User: What is the target?

Advisor: It is NusB, a bacterial transcription antitermination protein, here from Rhodospirillales.

User: Here is the target sequence: MNSSNSDNKKIVGVDRSSARLSAVQALYEIDMTGVSADPVLLEFLKDRWKFHSELTKDDQENCPHIATPNYNLLTKIIRGVSAKQNEIDQIIRPSLSDEWTIERLEVILRAILRAGTFELITFAKVPAKVIINEYVNVARAFFDDNKPSLVNGVLDKISRVVRNAEMKNLSD

And the starting minibinder: MLEKIIEDFKEGYKEAKKSKNPKEAFRKLLDKIAEVLKKIEDPEERKELRLFFFAVFWAMVLHLRKRR

Where does it sit?

Advisor: On a mostly helical site, where the target's Leu21, Tyr28, Leu55 and Phe142 offer hydrophobic surface among charged residues such as Glu29 and Glu106. The binder engages it mainly through its second and third helices. All structures and binding effects described here are computed predictions, not measurements.

User: What does mutating the binder's valine 56 to alanine do?

Advisor: The variant ranks about level with the start, which remains the reference, meaning the best design so far. This third-helix valine rests against the target's Leu55, while alanine only grazes it, at little apparent cost.

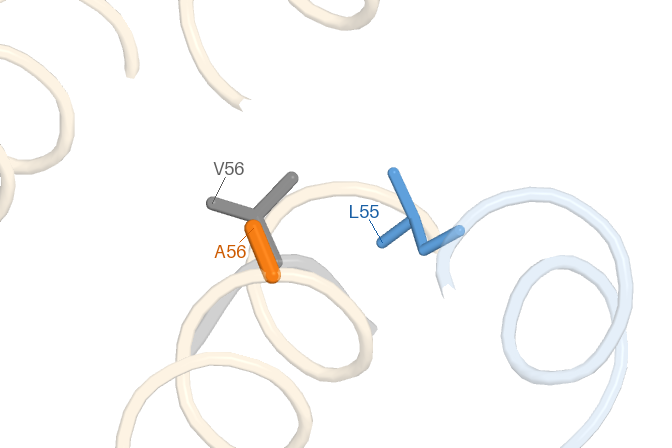
Valine 56 to alanine beside Leu55, with the old side chain gray, the new one orange and target residues blue. In every panel, a dashed line is a polar contact in that particular model; the discussion ignores those that don't recur across predictions.

User: And its neighbor, alanine 55 to serine?

Advisor: No real change is predicted. Light contact with the target's His52 and Leu55 gives way to packing against Phe51, without a clear benefit.

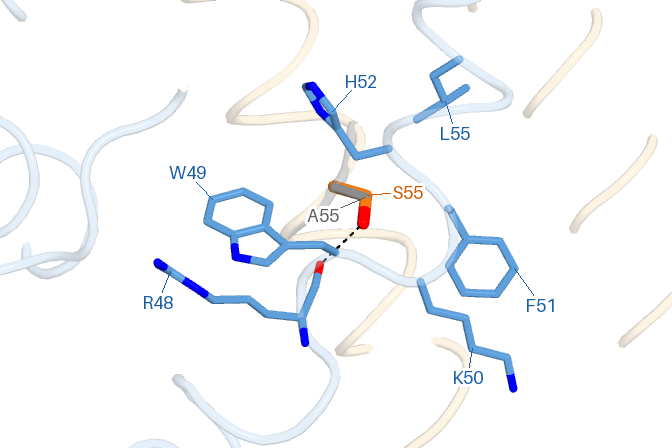
Alanine 55 to serine, near the target's Phe51, His52 and Leu55.

User: What about tryptophan 58 to leucine with histidine 63 to tyrosine, in the same helix?

Advisor: The pair ranks about the same. Leucine retains the target's Trp49 and Ile66 but loses Ser18, Leu21 and Ser22. Tyrosine gives up histidine's faint contact with the target's Asp59.

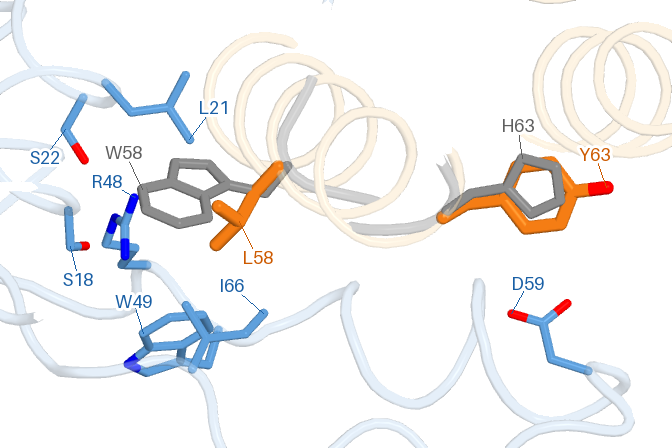
Tryptophan 58 to leucine and histidine 63 to tyrosine, with the target's Leu21, Trp49, Asp59 and Ile66.

User: Alanine 55 to glutamate?

Advisor: It is expected neither to help nor to hurt. Glutamate only skims the target's Trp49 and Leu55, and its charge finds no partner.

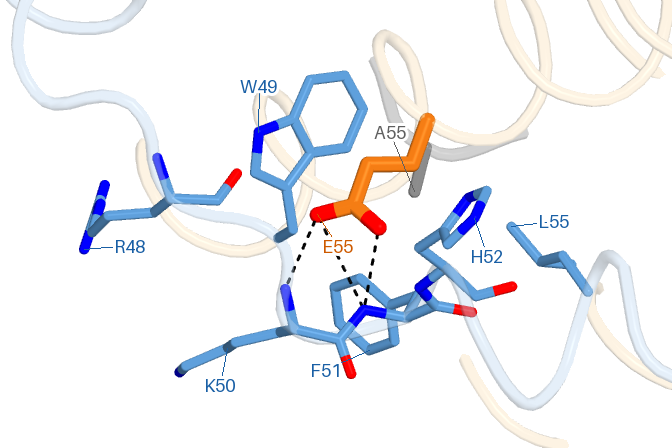
Alanine 55 to glutamate, near the target's Trp49, His52 and Leu55.

User: Leucine 51 to valine, a turn earlier?

Advisor: The ranking holds steady. The shorter side chain trades the target's Arg48 for Asp47 and Phe51, apparently an even exchange.

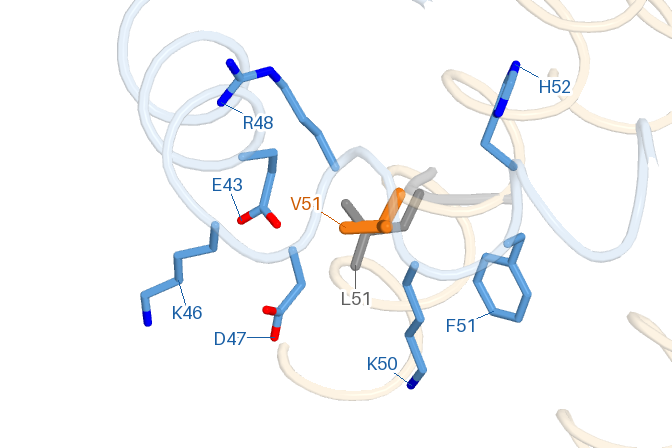
Leucine 51 to valine, with the target's Asp47, Arg48 and Phe51.

User: How do arginine 50 to threonine and phenylalanine 57 to leucine fare together?

Advisor: They are predicted to destabilize the complex. In the reference's third helix, Arg50 forms a salt bridge with the target's Glu29, and Phe57 nestles among the target's Leu21, Gln25, Ile108 and Phe142. The variant cannot be placed reliably, and either mutation could be responsible.

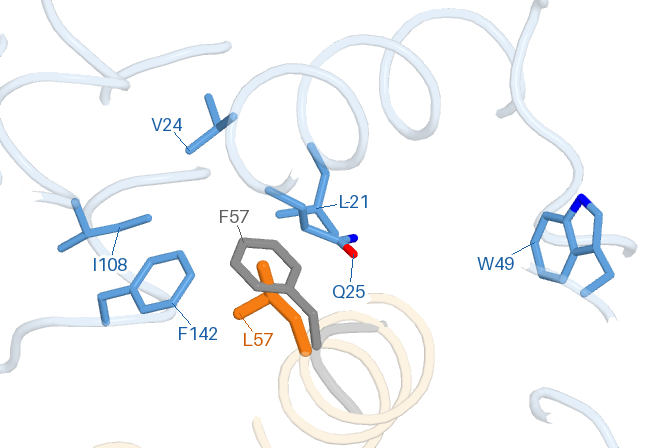
Phenylalanine 57 to leucine, among the target's Leu21, Gln25, Ile108 and Phe142.

User: Tryptophan 58 to isoleucine?

Advisor: This ranks higher and becomes the reference. Isoleucine keeps the target's Leu21 and Ile66 from tryptophan's broader footprint, and the binder's Phe54 gains the target's Arg48. A compact side chain that still reaches Leu21 may suit this spot, since leucine in the earlier pair missed it.

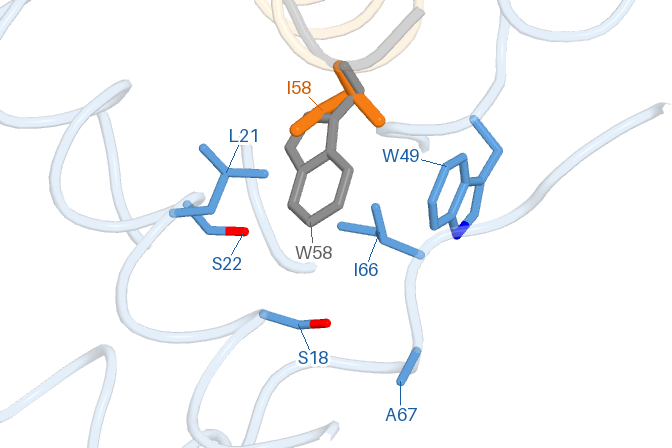
Tryptophan 58 to isoleucine, with the target's Leu21, Trp49 and Ile66.

User: Phenylalanine 57 to arginine?

Advisor: It is expected to hurt badly, and no dependable binding arrangement emerges. The likely cause is a charge replacing a ring in the hydrophobic patch of the target's Leu21, Ile108 and Phe142.

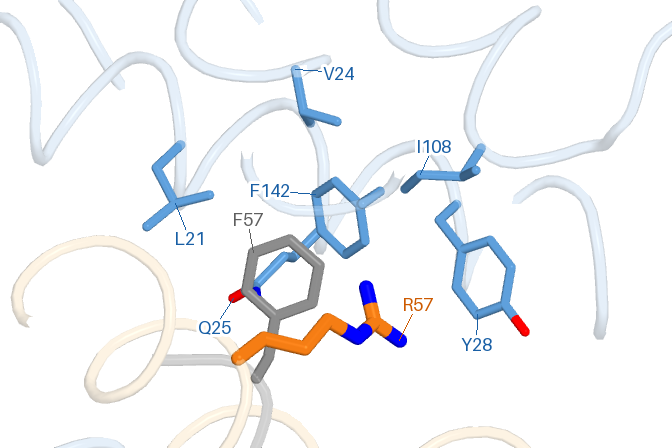
Phenylalanine 57 to arginine, among the target's Leu21, Ile108 and Phe142.

User: Phenylalanine 52 to methionine?

Advisor: The predicted effect is neutral. From the third helix, either side chain lies against the target's Phe51 and Leu55, so a flexible hydrophobic group seems to serve as well as a ring.

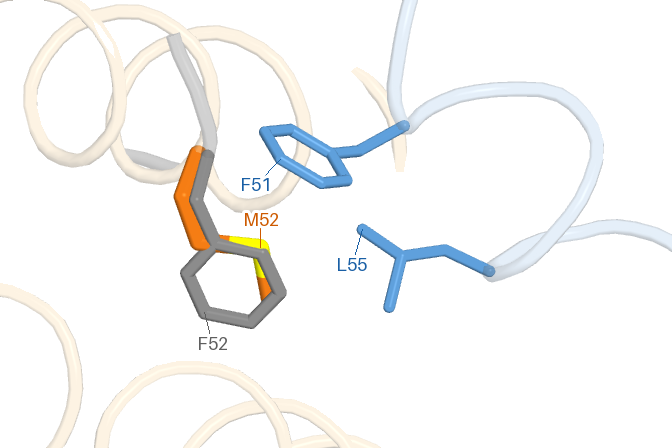
Phenylalanine 52 to methionine, beside the target's Phe51 and Leu55.

User: Valine 56 to proline?

Advisor: This variant ranks lower. Position 56 loses the target's Leu55, and the binder shifts on the site. Since alanine is tolerated here, proline's disruption of the helical backbone is a likelier cause than lost packing.

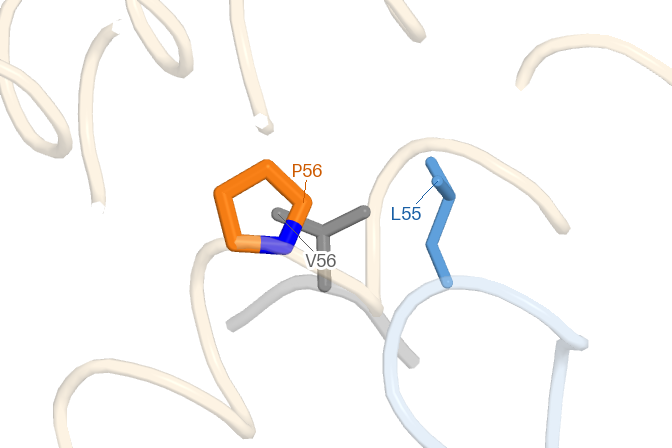
Valine 56 to proline, beside the target's Leu55.

User: Phenylalanine 53 to isoleucine?

Advisor: It is predicted to destabilize the complex. The ring reaches from the third helix to the target's Tyr28 and Glu29, whereas isoleucine merely brushes Gln25. Its shape, branched near the backbone, may fit poorly here.

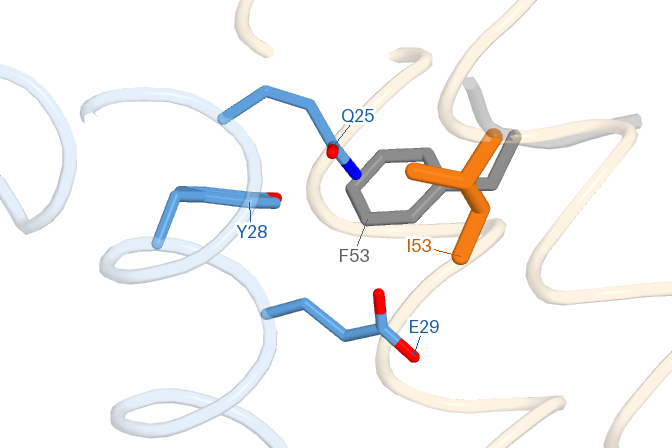
Phenylalanine 53 to isoleucine, with the target's Gln25, Tyr28 and Glu29.

User: What about leucine 51 to asparagine with alanine 55 to serine?

Advisor: The pair is expected to help, and both mutations enter the reference. Position 51 goes from packing against the target's Phe51 to lightly touching Glu43, Asp47, Arg48 and Phe51, while position 55 keeps its contact with Phe51. Polar asparagine may suit those charged surroundings. Serine alone is neutral in the starting design, but neither mutation is isolated in this background.

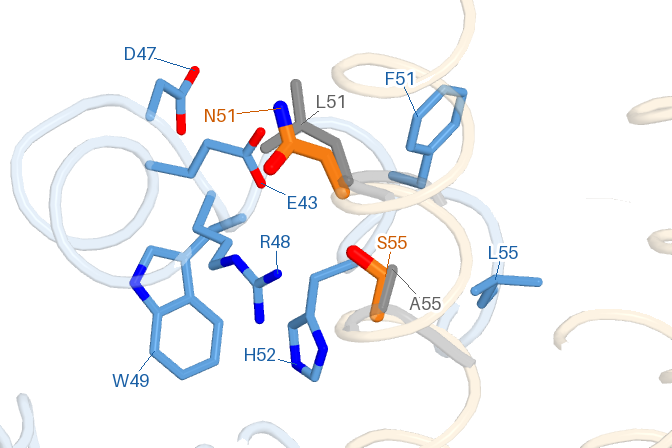
Leucine 51 to asparagine and alanine 55 to serine, near the target's Glu43, Asp47, Arg48 and Phe51.

User: Phenylalanine 54 to alanine?

Advisor: It is predicted to stabilize the complex and is carried forward. This third-helix ring contacts the target's Ser22, Gln25, Phe44, Arg48 and Trp49, of which alanine keeps Arg48 and Trp49. Relief of crowding is possible, though the contacts alone do not explain the gain.

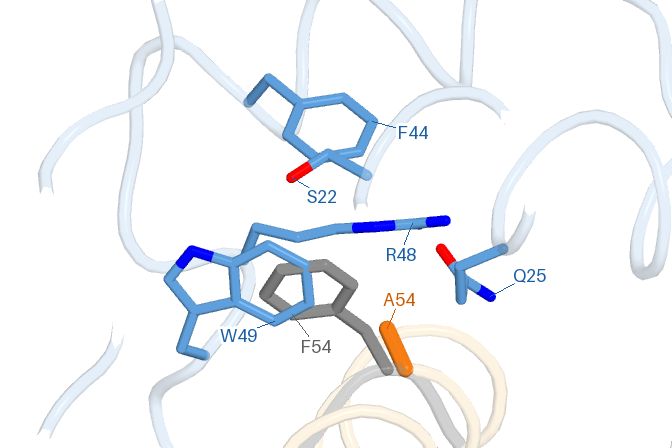
Phenylalanine 54 to alanine, among the target's Gln25, Phe44, Arg48 and Trp49.

User: Histidine 63 to tryptophan?

Advisor: It ranks about level, so histidine stays. Histidine grazes the target's Asp59, and tryptophan finds no lasting partner.

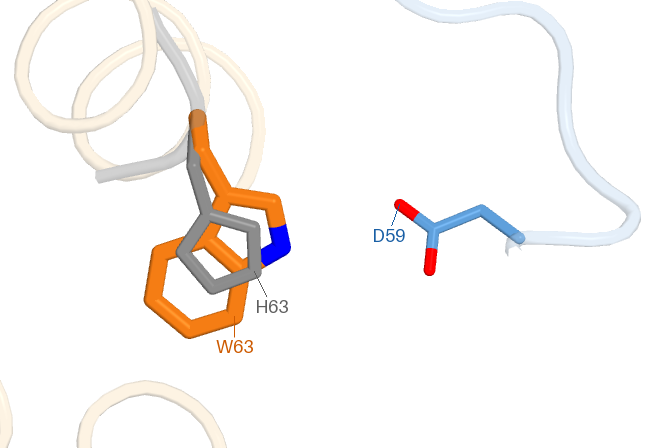
Histidine 63 to tryptophan, near the target's Asp59.

User: Glutamate 48 to phenylalanine, early in the third helix?

Advisor: Little change is expected. A salt bridge to the target's Lys50 and packing against Phe51 fade to glancing contacts. A new bridge from the binder's Lys47 to the target's Asp47 may compensate.

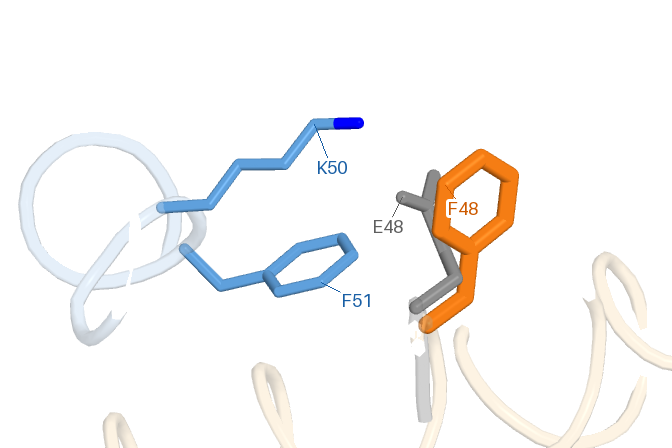
Glutamate 48 to phenylalanine, beside the target's Lys50 and Phe51.

User: Phenylalanine 53 to leucine with methionine 60 to alanine?

Advisor: This variant ranks higher and becomes the reference. Leucine, unlike isoleucine, preserves contact with the target's Tyr28 and Glu29. Farther along the helix, alanine gives up the target's Phe142, while the binder's second-helix Leu30 gains that contact and a backbone hydrogen bond to the target's Tyr28. Smaller side chains may let that helix settle in, but neither mutation can be credited alone.

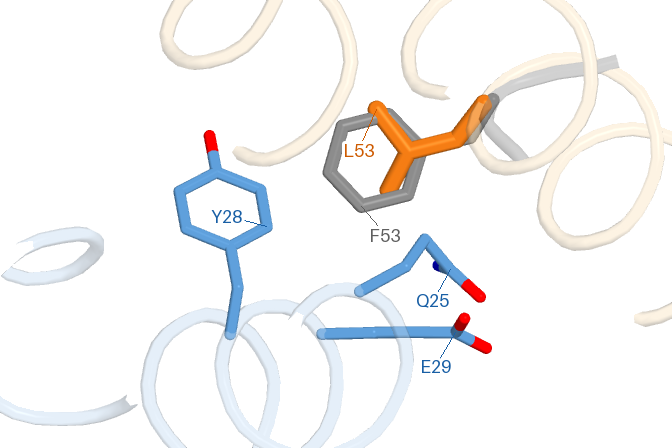
Phenylalanine 53 to leucine, with the target's Gln25, Tyr28 and Glu29.

User: And histidine 63 to tryptophan on this reference?

Advisor: Here it is expected to help, and it is kept. Like histidine, tryptophan only brushes the target's Asp59, so its own contacts do not explain the gain. The binder's Arg65 recovers a hydrogen bond to the backbone of the target's Asn137, lost in the preceding step, which might explain why the background matters.

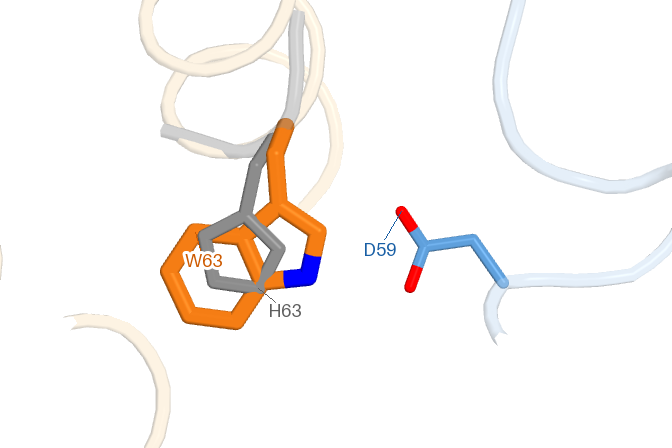
Histidine 63 to tryptophan, alongside the target's Asp59.

User: Which design is best overall?

Advisor: That latest variant, which ranks far higher than the start and has a confidently predicted interface. It carries Asn51, Leu53, Ala54, Ser55, Ile58, Ala60 and Trp63, all in the third helix.

Its sequence is: MLEKIIEDFKEGYKEAKKSKNPKEAFRKLLDKIAEVLKKIEDPEERKELRNFLASVFIAAVLWLRKRR

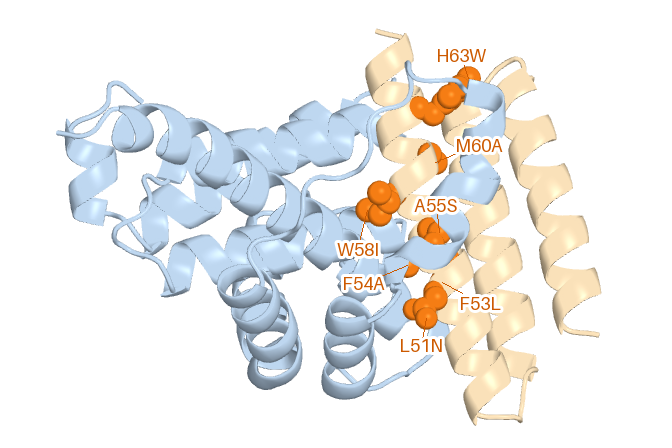
The final complex, with the target pale blue, the binder pale orange and side chains that differ from the start as orange spheres.

User: What does this target want from a binder?

Advisor: The predictions favor a hydrophobic center with the binder's aromatic Phe57 against the target's Tyr28, Ile108 and Phe142. Around it they favor modest bulk: isoleucine at binder position 58 against the target's Leu21 and Ile66, alanine at 54, and leucine at 53 paired with alanine at 60. Small polar residues are favored together at 51 and 55. In the final model, Asn51 hydrogen bonds to the target's Glu43 and Arg48, and Ser55 to the backbone of the target's Phe51.

The binder's Lys10, Lys17, Lys23, Arg27 and Arg50 pair with the target's Glu54, Asp59, Asp144, Glu106 and Glu29, respectively, although no variant isolates these salt bridges. Binder positions 48 and 52 tolerate the substitutions tried, and the benefit of tryptophan at 63 depends on the background. The predictions disfavor arginine at 57, threonine at 50 combined with leucine at 57, isoleucine at 53, and proline within the helix at 56.